# Designing a minibinder for a GCN5-related N-acetyltransferase

Our target is a GCN5-related N-acetyltransferase from Halobacteroidaceae.

Target sequence: MDYEIRVITEYSQQLLDELIQIEVDAFGRGGLNKWHLVPMINHGRVFVIYNKDKPVGLAEVLRDFEDSELVYLFGLSIRREYRNQGLGSKLLEYILQQLREEGFDKLELTVAPDNQSAYSLYKSKFGFEKEEYRPKEYGRDEPRFVMKVDL

Starting binder: MSLKEIYERFLEAIKRLNYDDVDEVWEEYNQEMAEEILSLSDDEVVEELEEIAEEMDNDWLYVFVVNLAKYFKERGDDEKYRAMKEVEKALIEQ

The predicted pose of the binder on its target:
Amino acid sequence: MDYEIRVITEYSQQLLDELIQIEVDAFGRGGLNKWHLVPMINHGRVFVIYNKDKPVGLAEVLRDFEDSELVYLFGLSIRREYRNQGLGSKLLEYILQQLREEGFDKLELTVAPDNQSAYSLYKSKFGFEKEEYRPKEYGRDEPRFVMKVDL
Amino acid sequence: MSLKEIYERFLEAIKRLNYDDVDEVWEEYNQEMAEEILSLSDDEVVEELEEIAEEMDNDWLYVFVVNLAKYFKERGDDEKYRAMKEVEKALIEQ
Repeated sequence: MDYEIRVITEYSQQLLDELIQIEVDAFGRGGLNKWHLVPMINHGRVFVIYNKDKPVGLAEVLRDFEDSELVYLFGLSIRREYRNQGLGSKLLEYILQQLREEGFDKLELTVAPDNQSAYSLYKSKFGFEKEEYRPKEYGRDEPRFVMKVDL
Repeated sequence: MSLKEIYERFLEAIKRLNYDDVDEVWEEYNQEMAEEILSLSDDEVVEELEEIAEEMDNDWLYVFVVNLAKYFKERGDDEKYRAMKEVEKALIEQ
């Protein structure tokens, strides 16, 4: 498979629509729409993984206001037909490498406790450790583990 | 096979995980845990899972228990669902 990862700083409407489609496929109603993605592109950082110019996945990261060395991974998703080919790992590897080169100290994320595959990836492959349990991160019955890895 | 033995085998499997296989590993061990839990009384299930949590690293155990709670809820097994929720609470409060 031939892939490329880019940090996007500008976007066409077509690209934005494709990224929204990836978000909806991965998260349903919880996926980001243009009102979230545009500010993240402009004021956060959005990574897009492409297969021959077709966007097939994305990730969004944010900096923490209180700890300038902490970065938060908001989301990472791969288009359904491209899953289980290691693309999520490649995207996360790229993100971690870039953040290390920029001198950040830690990457934080949250994961639903019942998302066994994501938990396994973060803990076993990337060395994230659970540091906190938030029983109501996104409301009632929406618990999350807070996981962190040193960069 | 006891819940403890199943969990021990899972911990060994996850150490050797090839990430092409991660969904299959979880599917296999989720099924084994569910089958053993169905063979035990509710009190035995809670006792065995809490014993595992006291004796071993329970980071992975919580992820099993949350998934099993969903499984038993969807199955309509209110008693096993409540047993899983009791264990969830104990693990979080540690």

Every structure and binding outcome here is a prediction from computer-modelled interfaces, and none is a measurement.

## 1. D59V

We begin with D59V. D59, on the binder's fourth helix, forms salt bridges with target K123 and K130, close to the like-charged E129. With this mutation, the binder is predicted to bind less strongly than the incumbent, our best design so far, which for now is the starting one. No reliable binding pose emerges. Valine cannot pair with lysines, which probably matters more than escaping E129.

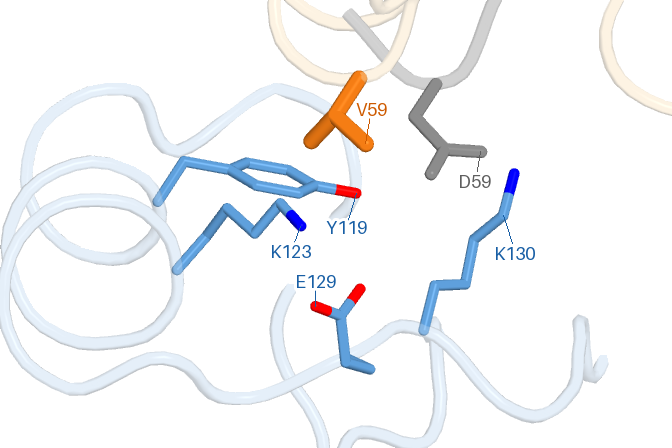
D59V near target Y119, K123, E129 and K130, with the old side chain gray, the new one orange and target residues blue. The close-ups each come from a single predicted structure, whose polar contacts are dashed; the text goes by what most predictions agree on, which may be fewer bonds.

## 2. N30L/N67D

Binder N30, on helix 2, hydrogen-bonds to target Q116, and N67, on helix 4, rests against that same glutamine. When we model N30L/N67D, the complex is greatly destabilized, with no dependable pose. A new negative charge near target D114 could be responsible, but this variant cannot separate the two mutations.

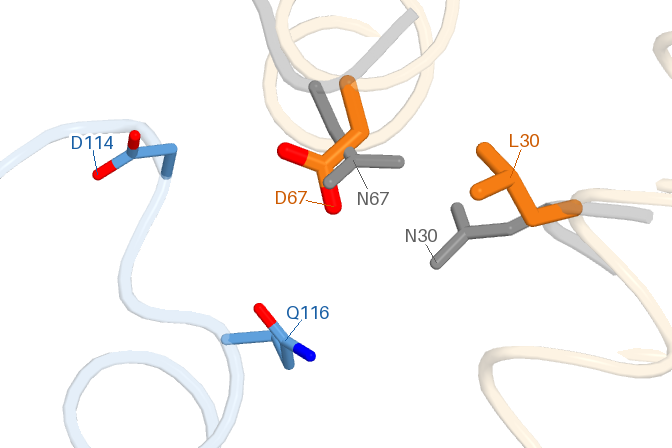
N30L and N67D beside target D114 and Q116.

## 3. D59E

D59E lengthens the binder's acidic partner for target K123 and K130. The predicted effect on binding is neutral, so D59 stays. Glutamate keeps the K123 salt bridge, loses the K130 one and remains near E129, while contacts shift around binder L17, Y19 and V22. Retaining the charge may be what lets it stand in for aspartate.

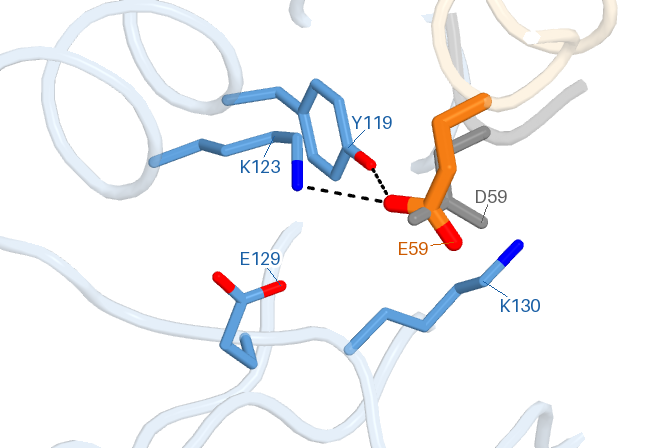
D59E with target Y119, K123, E129 and K130.

## 4. L17A/V22I

Binder L17, in a loop, only grazes target S120, and V22, on helix 2, grazes S117 and S120. Benchmarked against the incumbent, L17A/V22I ranks higher for predicted binding, and we carry both mutations forward.

I22 now nestles against target S120 and L121, and the backbones of A17 and binder K15 hydrogen-bond to target K125. Binder I14 also gains contact with S120, and Y19 with S89. Perhaps isoleucine fills a gap while alanine lets the loop settle, though we cannot credit either alone.

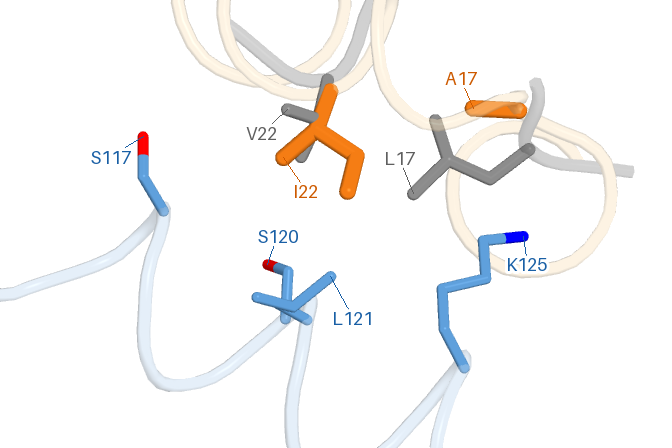
L17A and V22I with target S117, S120, L121 and K125.

## 5. I92L

I92, on the binder's fifth helix, leans on target Y133. Under I92L, the predicted interaction is essentially unaffected, and we keep isoleucine. Leucine meets the same ring, suggesting that this contact tolerates a change in branching.

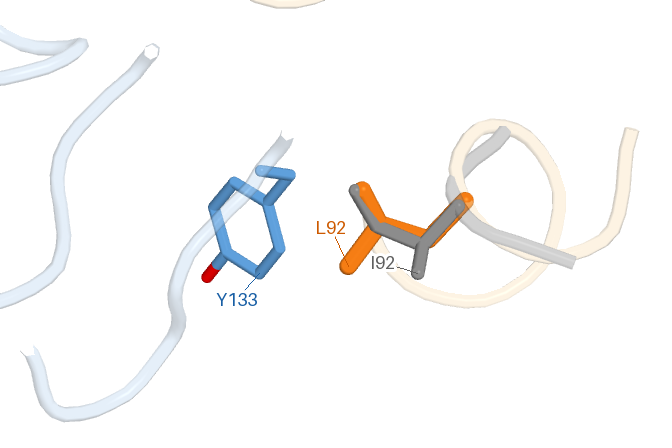
I92L next to target Y133.

## 6. M56G

Consider M56G, in a binder loop where methionine makes no lasting contact with the target. Relative to the incumbent, predicted affinity is raised, and G56 is adopted.

Glycine makes no steady contact either, but binder V63 now reaches target F145. A more flexible loop might help helix 4 seat itself, although the contacts do not establish a cause.

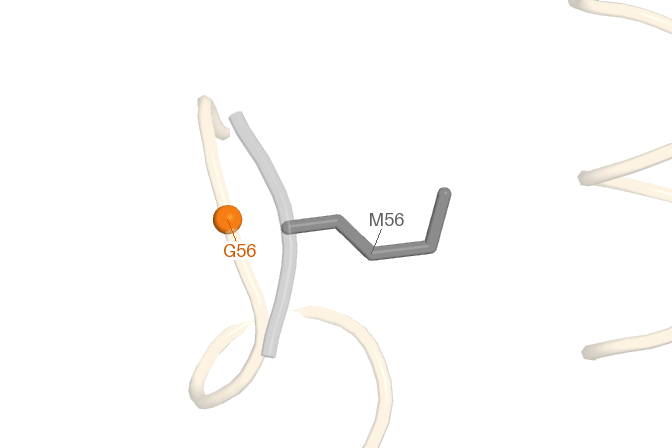
M56G, with no target residue near enough to draw.

## 7. I14N/V63N

Binder I14, on helix 1, lies against target S120, while V63, on helix 4, sits among P113, Q116, Y119 and F145. If we make I14N/V63N, the binder is expected to bind far less strongly, and the model cannot place it with confidence. Burying polar amides in place of hydrocarbon is plausibly costly, especially beside aromatic rings, but either mutation could dominate.

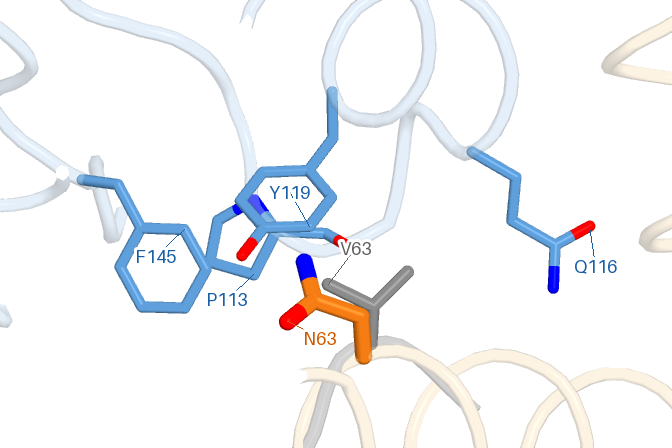
V63N, overlaid on the incumbent's pose, with target P113, Q116, Y119 and F145.

## 8. I92V

I92V shortens the binder side chain resting on target Y133. When it is modelled, the complex is about as stable as before, and the incumbent stands. Valine still reaches the tyrosine, so a modest aliphatic group seems sufficient here.

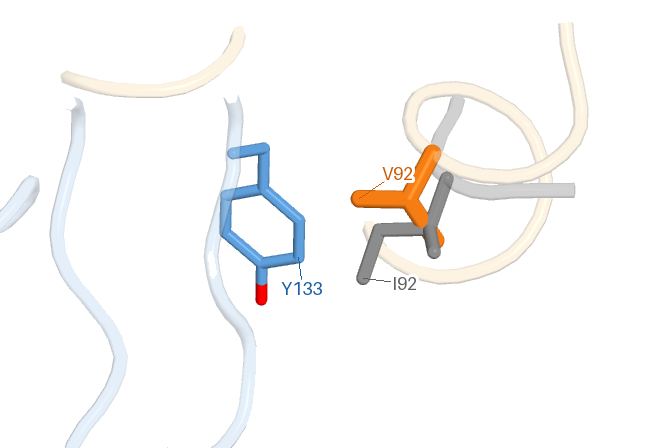
I92V beside target Y133.

## 9. W26A

W26, on binder helix 2, lies against target Q116 and hydrogen-bonds to its backbone and to S120. We evaluate W26A, and the predicted effect is strongly unfavorable. No trustworthy pose remains. Alanine offers neither the broad ring nor a side-chain hydrogen bond, and losing these probably removes an anchor.

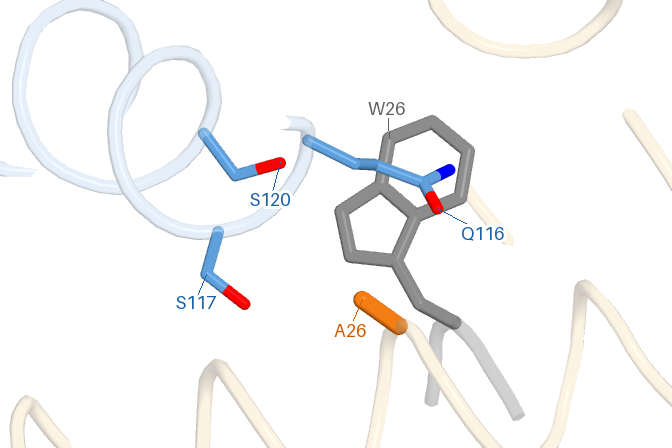
W26A with target Q116, S117 and S120.

## 10. N67Q

In the incumbent, binder N67 hydrogen-bonds to the backbone of target D114 and sits against D114 and Q116. The N67Q variant ranks about equally for predicted binding, so asparagine stays.

Glutamine keeps the backbone bond and adds one to Q116. Meanwhile, binder N30 loses its bond to Q116, and binder K70 its salt bridge with D114. The gains and losses may simply cancel.

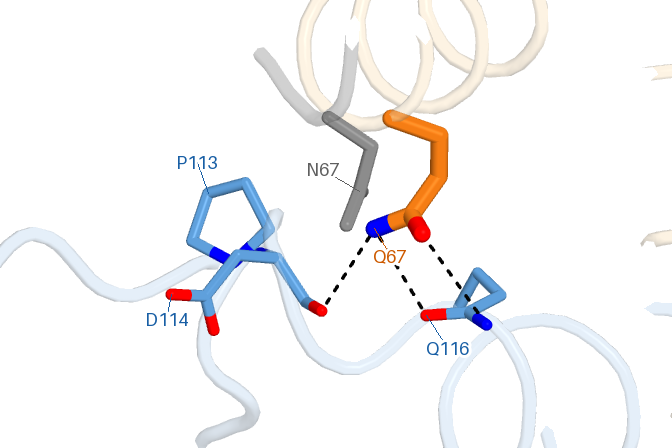
N67Q with target P113, D114 and Q116.

## 11. W26F

W26F puts a smaller aromatic ring where the binder's tryptophan engages target Q116 and S120. Under this variant, the predicted interaction is heavily disfavored, and no convincing pose appears. Aromatic character alone seems insufficient. Phenylalanine lacks both the indole's reach and its NH donor, and either could matter.

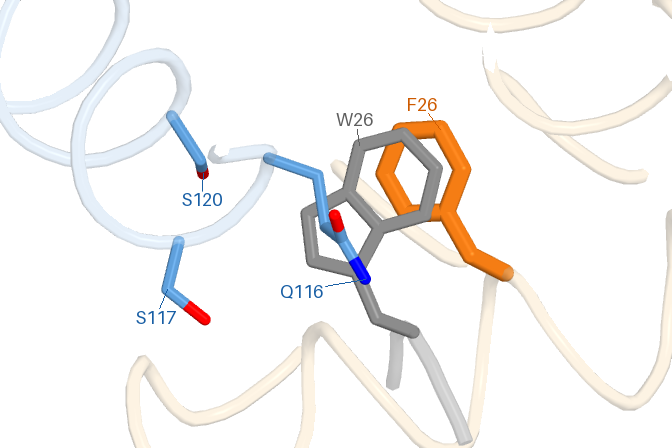
W26F beside target Q116, S117 and S120.

## 12. W26T/I92L

Now consider W26T/I92L, changing the binder residue that meets target Q116 and S120 and the one that meets Y133. Predicted affinity is sharply lowered, with no reliable pose. Since I92L alone was neutral earlier, W26T is the likely cause. Threonine can hydrogen-bond, but is probably too short to replace the indole.

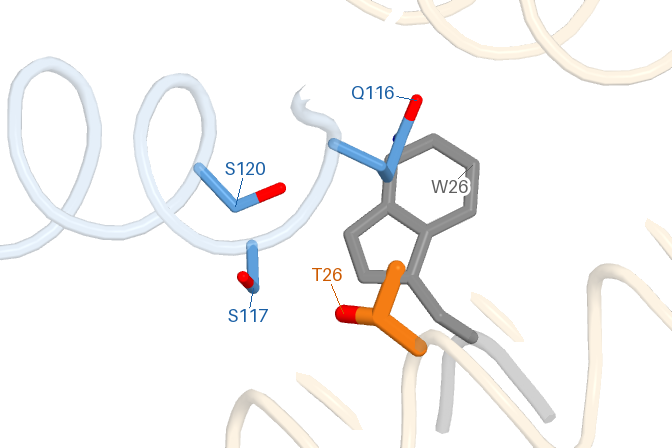
W26T near target Q116, S117 and S120.

## 13. D20E

Binder D20, on helix 2, brushes target N84, Q85 and G86. With D20E, the binder is expected to bind about as strongly, and we retain aspartate. Glutamate only skims N84, so neither acid appears to contribute much at this edge.

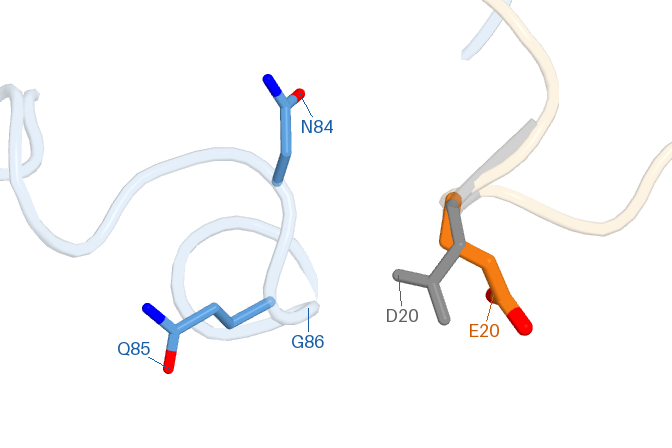
D20E with target N84, Q85 and G86.

## 14. N30L

Here N30L comes alone, replacing the binder asparagine that hydrogen-bonds to target Q116. When we model it, the complex is stabilized, and this variant becomes the incumbent.

Leucine hardly touches Q116. Binder V66 gains contact with target P113, N67 moves its hydrogen bond from the backbone of D114 to that of P113, and K70 loses its salt bridge with D114. The benefit may come from this resettling, or from leucine's preference for helices. It also points to N67D as the trouble in variant 2, though the background has since changed.

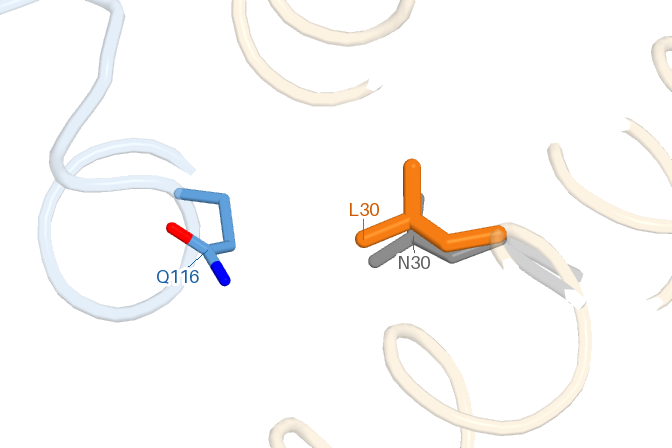
N30L next to target Q116.

## 15. V66I

V66, on binder helix 4, fits against target P113 and D114. Evaluated for binding, V66I is predicted to be unfavorable, and valine stays. Isoleucine touches the same residues, so the contacts do not explain the loss. The extra carbon may crowd a snug site.

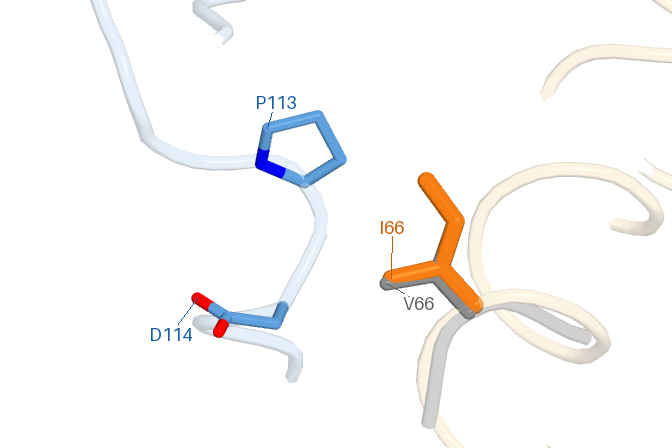
V66I with target P113 and D114.

## 16. A17E/Y19S

The backbone of binder A17 hydrogen-bonds to target K125, and Y19, on helix 2, lies across S89 and L121. Against the incumbent, A17E/Y19S ranks lower for predicted binding and is dropped.

E17 makes only glancing contact with K125, forming no salt bridge, and S19 touches K125 in place of the tyrosine's partners. Binder K15 loses its backbone bond to K125, while I14 gains one to target S124. Losing the ring and rearranging the loop could each contribute.

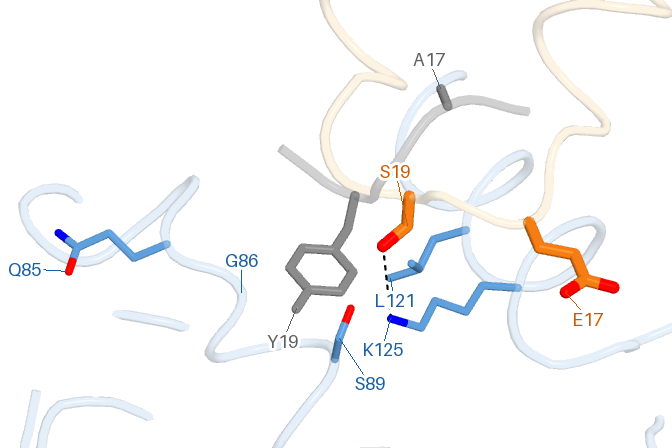
A17E and Y19S with target Q85, G86, S89, L121 and K125.

## 17. D59V

We return to D59V on the current incumbent, where binder D59 lies against target K130 and forms a salt bridge with it. The predicted interaction is disfavored, so aspartate remains. This time we can see valine settling against Y119, K130 and F145. That added nonpolar contact apparently fails to repay the lost charge pairing.

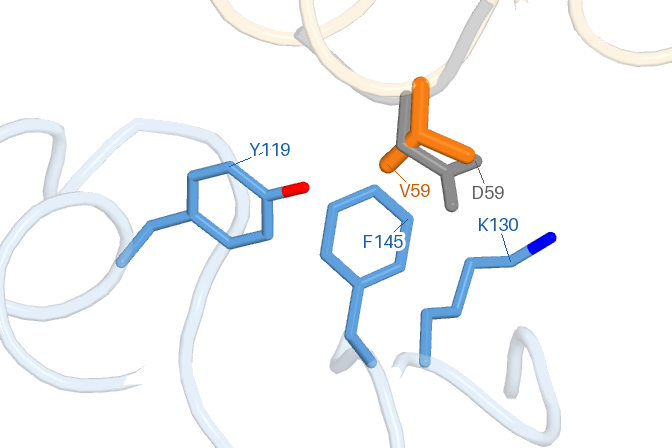
D59V with target Y119, K130 and F145.

## 18. N67G

Consider N67G. Binder N67 now hydrogen-bonds to the backbone of target P113 and rests against D114 and Q116. Relative to the incumbent, predicted affinity is greatly lowered, and no pose is dependable. Glycine removes the amide and may loosen helix 4. Together with the tolerated glutamine, this suggests that the site suits an uncharged amide.

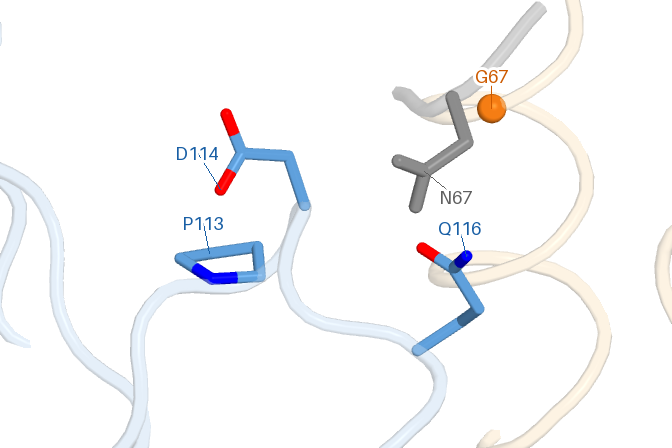
N67G beside target P113, D114 and Q116.

## What this target wants

The best design is variant 14, carrying L17A/V22I/N30L/M56G, and it is predicted to bind far better than the starting binder, with a confidently modelled interface.

Final binder: MSLKEIYERFLEAIKRANYDDIDEVWEEYLQEMAEEILSLSDDEVVEELEEIAEEGDNDWLYVFVVNLAKYFKERGDDEKYRAMKEVEKALIEQ

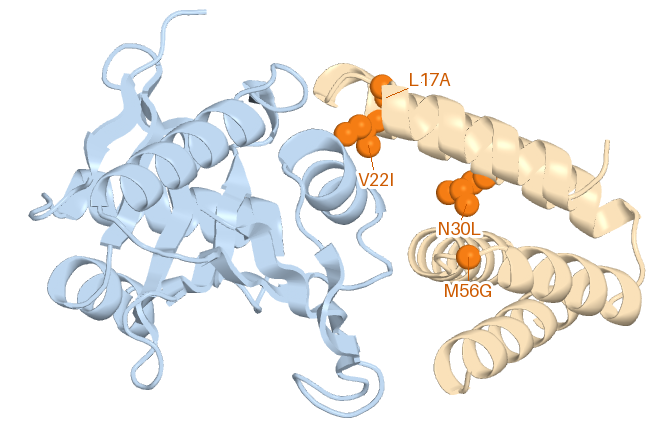
The final complex, with the target pale blue, the binder pale orange and side chains that differ from the start as orange spheres.

The predictions favor a binder whose second and fourth helices grip the target from P113 to K125 and reach the strand residues K130, Y133 and F145. On helix 2, they favor tryptophan at 26, bonding to target Q116 and S120, with no support for smaller substitutes. They favor I22 and Y19 against L121 and alanine in the loop at 17, although these were changed only in pairs. Binder D23 supplies a hydrogen bond to S117, but was never varied.

On helix 4, the predictions favor an acid at 59 facing the target's lysines, valine over isoleucine at 66, and an uncharged amide at 67. Binder W60, against target Y119, S120 and K123, and Y62, against P113, Y133 and F145, supply aromatic contacts that also went untested. V63 appears best kept nonpolar, as does I14 on helix 1, on the evidence of their joint replacement.

Leucine at 30 and glycine at 56 are favored despite little direct contact, while position 92 accepts isoleucine, leucine or valine, and position 20 either acid. The predictions argue against shrinking W26, trading the charge at 59 for hydrophobic contact, and placing glycine, or probably aspartate, at 67.